The target is pyruvate synthase subunit PorC.

Target sequence: MKEIRIHGRGGQGAVTAADIIAIAAFYDGKYCQSFPFFGTERRGAPVTAFARIDDKPIRVRCQIYEPDYVIVQDPTLLDVIDVAKGLKKEGMVIVNTEKSPEELKLETKARIKTINATKIALECLGVPIVNTSMVGAFSAATKEISLESLKKAIKKRFSEKLAEKNIKAVETAYNIMEAQL

Starting binder sequence: GMEEIYEILREIYREEKGRDPYFDDFVEMFFYYFLHYLKERGLDASNLTEEELRELARKFLKEYAK

Folding the sequences together gives this model.
């Protein structure tokens, strides 16, 4: 079982990112789930979303305390949340930032990856909605979901016009992250 | 203001889909895309009537949401 925790702020699509991961895993022939941290969201407030991927049916829906992977959509959260809390030492955290992993001064034994997903979103979508770009980076860095299934998930989740733009963002993020490996 | 535009989009989503959105974050995400949609058309939401906003929201959701 692989467990993913996504940190964002209200309006940044963290829950949608978790859902897209789950749909892509389903297209890859895996069992999956996604869910929010249950509570009242407020615009700009911290939001947490979760995904699980497994080769076997998933019977649990509890919060993820020891994730294999962490995705951080908003780097301002690094100052207010321990985004690496419970992250396994053999895991990975991927942060939306223009900074290098060393510049973040993030305390974890896990691998740290960075990507400027905001720039990708502005260029491809015209809005700073980074969630799909971050999932594209996640696909490249972890290989837990295939790029092809991720594109199918986006086509299922979005209308044709938004799907086209989001696929471009995902491909761009995937290629940028893959080049860093 | 912005809260009124958000609530109009949420109401139109409910009308078009026959349900509330499963995740509120999904509607909030479409709210930002809707604001961008208006801006690309040279429209300022403060200069639109409620009826005009509702018609634009319906058109937007038909083009951009499933």
């Amino acid at each position: 079982m692989k467990e993913i925790r996504i940190h964002g702020r209200g309006g940044q699509g963290a829950v949608t990112a978790a859902d897209i991961i789950a749909i892509a895993a389903f297209y890859d022939g895996k069992y999956c789930q996604s869910f929010p941290f249950f509570g009242t969201e407020r615009r700009g407030a911290p939001v947490t979303a979760f995904a699980r991927i497994d080769d076997k049916p998933i019977r649990v829906r509890c919060q993820i305390y020891e994730p294999d992977y962490v995705i951080v959509q908003d780097p301002t959260l690094l100052d207010v949340i321990d985004v690496a809390k419970g992250l396994k030492k053999e895991g990975m955290v991927i942060v939306n930032t223009e900074k290098s992993p060393e510049e973040l001064k993030l305390e974890t034994k896990a691998r740290i990856k960075t990507i400027n997903a905001t720039k990708i979103a502005l260029e491809c979508l015209g809005v700073p909605i980074v969630n799909t770009s971050m999932v594209g980076a996640f696909s490249a860095a972890t290989k837990e979901i295939s790029l092809e299934s991720l594109k199918k998930a986006i086509k299922k989740r979005f209308s044709e016009k938004l799907a086209e733009k989001n696929i471009k963002a995902v491909e761009t993020a995937y290629n940028i992250m893959e080049a860093q490996l | 203001g912005m809260e009124e535009i958000y609530e109009i989009l949420r109401e139109i989503y409910r009308e078009e889909k026959g349900r509330d959105p499963y995740f509120d974050d999904f509607v909030e995400m479409f709210f930002y895309y809707f604001l961008h949609y208006l801006k690309e058309r040279g429209l300022d939401a403060s200069n639109l009537t409620e009826e005009e906003l509702r018609e634009l929201a319906r058109k937007f959701l038909k083009e951009y949401a499933k």

All structures and binding outcomes here are computed predictions rather than measurements.

Q: The first candidate changes the binder's second helix with V27A, F30M and Y32E. V27 has no lasting target contact, F30 rests on target L162, and Y32 lies against target G11 and I129. In which direction do these substitutions push predicted binding?

A: Sharply upward, and this becomes the working design. A27 stays clear of the target and M30 still meets L162. E32 keeps I129 and adds a salt bridge to target R43, which binder E28 now engages too. Pairing an acid with that arginine plausibly helps, but the three substitutions share the credit.

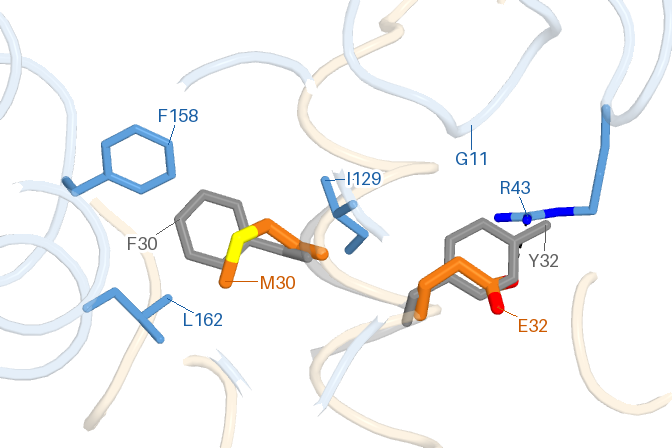
Y32E and F30M near target G11, R43, I129, F158 and L162, with old side chains gray, new ones orange and target residues blue. Only one of the repeated predictions is pictured each time, with dashes for its possible hydrogen bonds; a bond that most other predictions lack is treated as absent in the text.

Q: A27V restores the original valine at a binder position with no stable target contact. Does it leave predicted binding unchanged?

A: No, it goes down. Valine makes no lasting contact either, while binder Y6 loses target R43 and binder F26 loses target F158. Alanine favors helices more than valine does, so it may help indirectly by steadying this one.

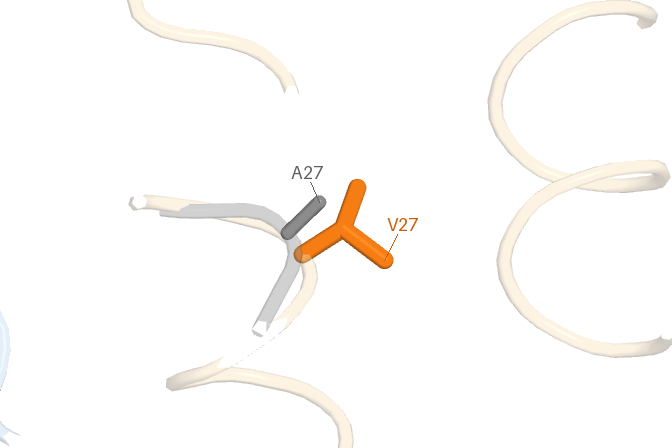
A27V, with no target residue close enough to draw.

Q: Next come D24E, H36L and N47K. Binder D24 and N47 are loop residues without regular target contacts. H36, in the second helix, sits against target G126 and V127 and hydrogen-bonds to the G126 backbone. Is the modelled association less stable?

A: Yes, much less. E24 only grazes target E41, and K47 finds no partner. L36 keeps V127, but its side chain cannot hydrogen-bond. That loss is a likely culprit, though this candidate cannot separate the three changes.

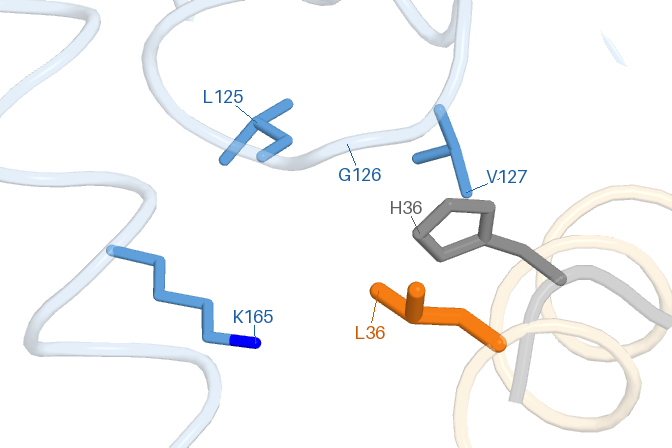
H36L beside target L125, G126, V127 and K165.

Q: Binder E28 forms a salt bridge with target R43, M30 leans on target L162, and H36 bonds to target G126. Which way do E28A, M30D and H36L move predicted binding?

A: Steeply downward. The model cannot place this binder with confidence, so its contacts are unknown. Removing a salt bridge, putting a charge beside a leucine and giving up a hydrogen bond could each contribute.

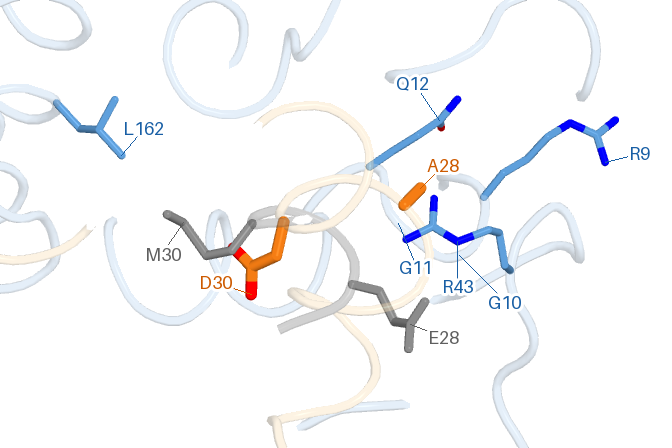
E28A and M30D, laid onto the earlier pose, near target R9, G10, G11, Q12, R43 and L162.

Q: Binder F31, midway along the second helix, only brushes target R43. Does F31P leave computed binding where it is?

A: No, it falls. P31 has no consistent target contact, the binder shifts, and its Y6 loses R43. Proline lacks the backbone hydrogen a helix relies on, so it probably distorts this contact-rich segment.

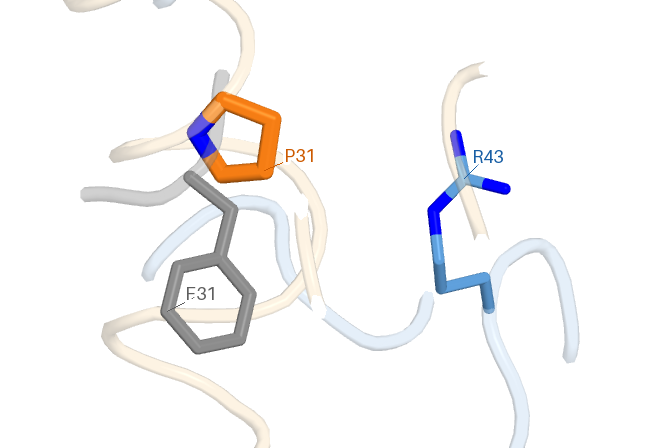
F31P near target R43.

Q: This candidate combines F26G, Y64E and K66E. Binder F26 lies against target R157 and F158. Near the binder's tail, Y64 touches target S159, K161 and L162, while K66 hydrogen-bonds to the backbone of target K155, K156 and F158. Does the predicted complex lose stability?

A: Yes, it does. G26 scarcely reaches target T16 and R157. E64 still meets S159 and L162, but E66 has no stable contact, and binder E63 loses its salt bridge to K161. Lost packing and a looser tail are both plausible causes.

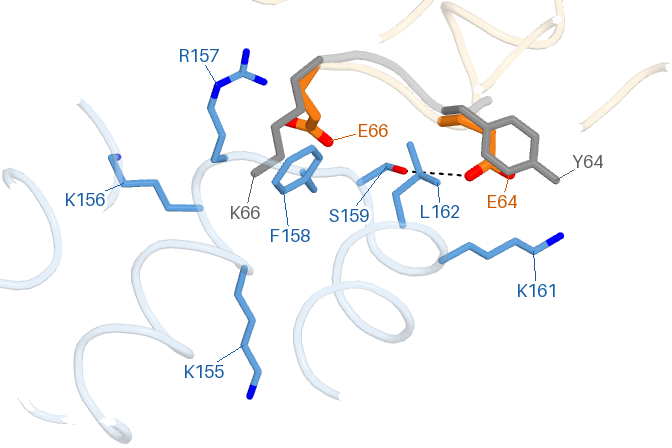
Y64E and K66E near target K155, K156, R157, F158, S159, K161 and L162.

Q: Binder Y6, in the first helix, rests against target R43. In which direction does Y6D push expected binding?

A: Downward. D6 forms a salt bridge with R43, but binder E28 loses its own. With E28 and E32 already serving that arginine, a third acid may simply compete, while giving up the tyrosine's broad surface.

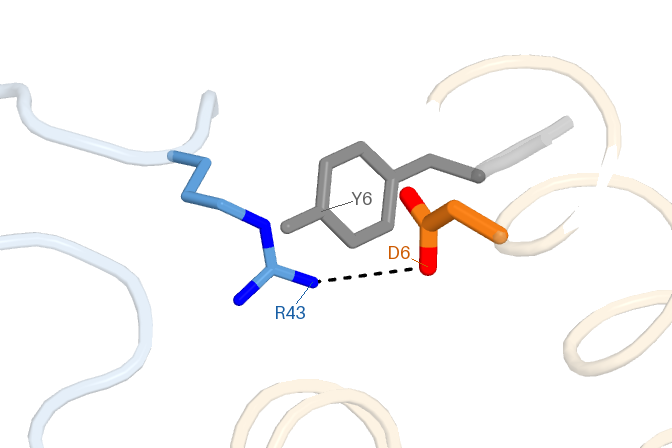
Y6D next to target R43.

Q: Binder F26, early in the second helix, contacts target R157 and F158. Is predicted binding the same after F26M?

A: No, it rises, and this is now the working design. M26 keeps both partners. Binder Y22 gains a backbone-to-backbone hydrogen bond with target E41, and binder M29 trades target F158 for Q12. Flexible methionine may fill the spot while letting its neighbors settle better than a rigid ring does.

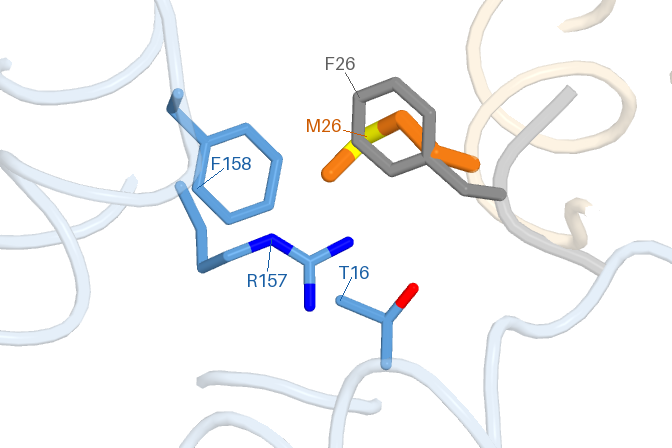
F26M among target T16, R157 and F158.

Q: Now F23R joins F31P and H36L. Binder F23, in the loop before the second helix, covers target G39; F31 skims target R43; and H36 bonds to target G126. Does the computed association weaken?

A: Yes, greatly. R23 has no lasting contact, though P31 meets R43 and L36 touches target G126 and V127. The hydrogen bonds from binder 36 to G126 and from binder Y22 to target E41 are both gone. Any of the three substitutions could be responsible.

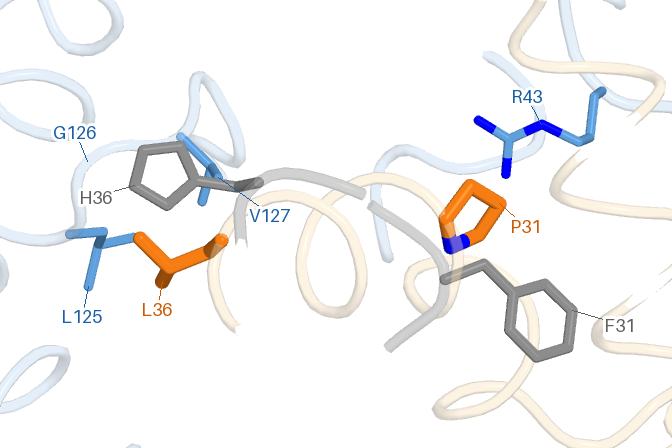
H36L and F31P near target R43, L125, G126 and V127.

Q: H36L is tried alone, replacing the binder histidine that lies on target G126 and V127 and bonds to the G126 backbone. Where does predicted binding go?

A: Far down. L36 touches target V127 and K165, the pose shifts, and binder D25 loses its hydrogen bonds to target T16. Leucine supplies bulk but no polar group, suggesting that the histidine's hydrogen bond helps hold the helix in position.

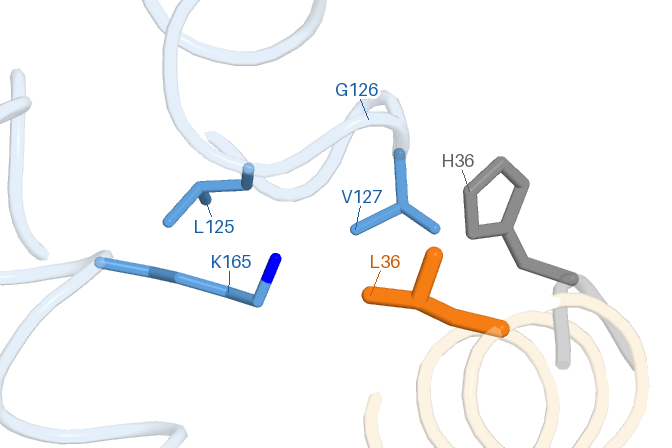
H36L alone, by target L125, G126, V127 and K165.

Q: F31P returns by itself, now alongside M26. Binder F31 still makes only glancing contact with target R43. Is modelled binding unchanged?

A: No, it drops steeply. Proline grazes R43 just as phenylalanine does, so that contact explains little. Binder Y22 and D25 lose hydrogen bonds to the backbone of target E41 and A14, respectively, which again fits a disturbed helix.

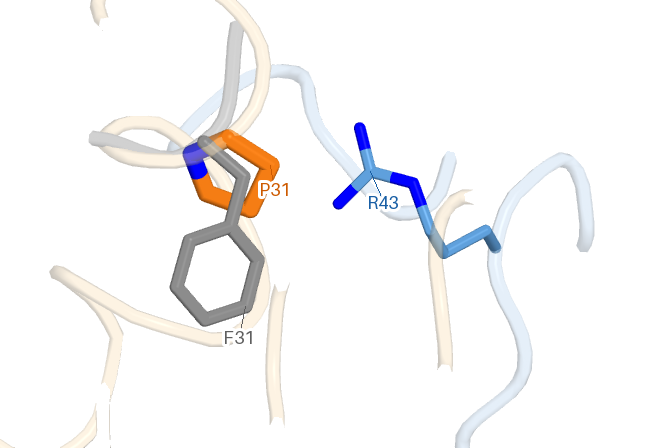
F31P alone, by target R43.

Q: Another candidate groups Y6D, F31P and H36L. Binder Y6 rests on target R43, F31 just reaches it, and H36 bonds to target G126. Is the predicted association less stable?

A: Yes, though the drop is milder than with F31P or H36L alone on this working design. D6 and P31 both touch R43, and L36 meets G126 without the hydrogen bond. Binder D25 loses target A14 but gains a salt bridge to target R157, and binder E28 bonds to the backbone of target G11 and G13. This rearrangement may offset some of the cost.

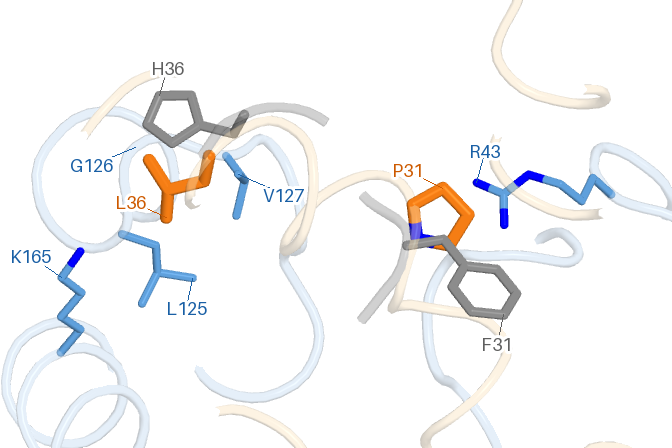
H36L and F31P near target R43, L125, G126, V127 and K165.

Q: Binder P21 sits in the loop before the second helix, in faint contact with target E41. Which way does P21K push computed binding?

A: Downward. K21 hydrogen-bonds to the backbone of target S34, but binder Y22 loses its bond to E41, and binder D25 loses those to target A14 and V15. Proline's stiffness may keep the loop shaped for these interactions.

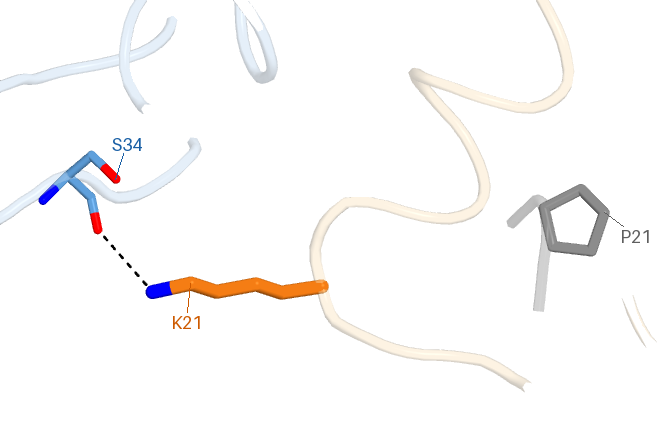
P21K near target S34, with the old binder laid onto the new pose.

Q: Y22R and F23R are paired with H36L. Binder Y22 lies on target T40 and shares a backbone hydrogen bond with target E41, F23 covers target G39, and H36 bonds to target G126. Does predicted binding hold steady?

A: No, it falls a long way. R23 forms a salt bridge with E41, but R22 only brushes target V15, and L36 touches G126 without bonding. Since H36L is very costly alone, the arginines' share is unclear.

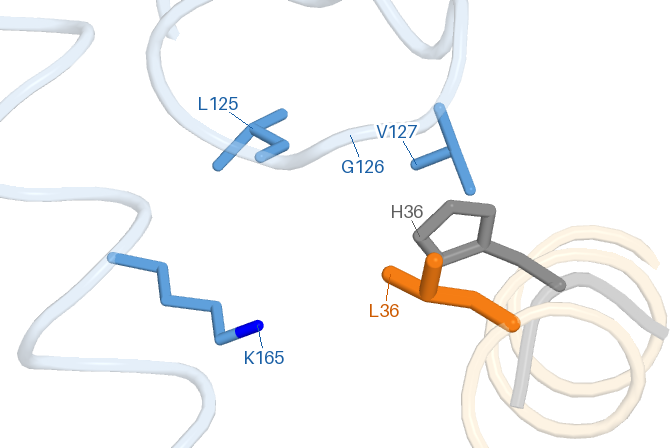
H36L, from the candidate with two added arginines, near target L125, G126, V127 and K165.

Q: Consider F23R, H36L and S46E. Binder F23 meets target G39, H36 meets target G126 and V127, and loop residue S46 has no regular target contact. Does the modelled complex become less stable?

A: Yes, by a wide margin. R23 hardly reaches target E41, L36 keeps only V127, and E46 finds no partner. The histidine's missing hydrogen bond could account for much of this.

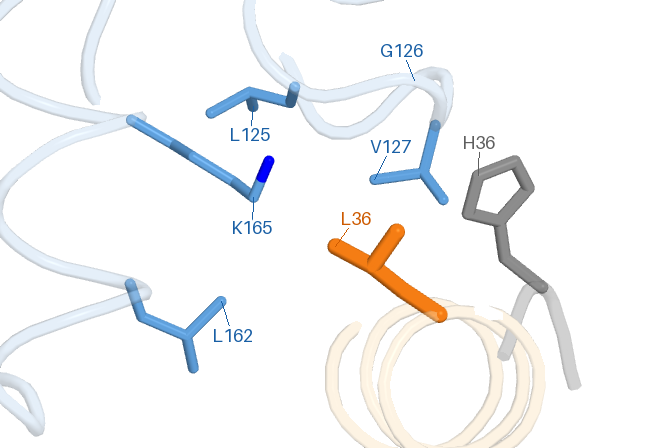
H36L near target L125, G126, V127, L162 and K165.

The best design overall carries F26M, V27A, F30M and Y32E. It is predicted to bind far better than the starting design, with a confidently modelled interface.

Final binder sequence: GMEEIYEILREIYREEKGRDPYFDDMAEMMFEYFLHYLKERGLDASNLTEEELRELARKFLKEYAK

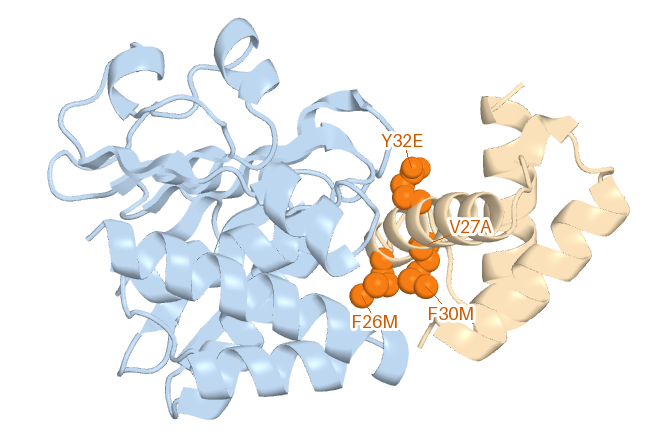
The final complex, with the target pale blue, the binder pale orange and side chains that differ from the start as orange spheres.

For this target, the predictions favor a binder built around an intact second helix. At its start, D25 hydrogen-bonds to the backbone of target A14, V15 and T16, although that residue is never varied. Methionine is preferred to phenylalanine at binder 26, against target R157 and F158, and alanine to valine at 27. Binder M29, M30 and Y33 supply largely nonpolar surface for target I129, L162 and V127. Acids at binder 28 and 32 pair with target R43, with Y6 alongside, and histidine at 36 bonds to the target G126 backbone.

On either side of that helix, the models favor keeping the binder's P21, Y22 and F23 loop near target G39 to E41, and its E63, Y64 and K66 tail along target K155 to L162, though of these only P21 is tested alone. They disfavor proline at binder 31, leucine at 36, and aspartate at 6 or lysine at 21, whose new contacts come at the expense of existing ones.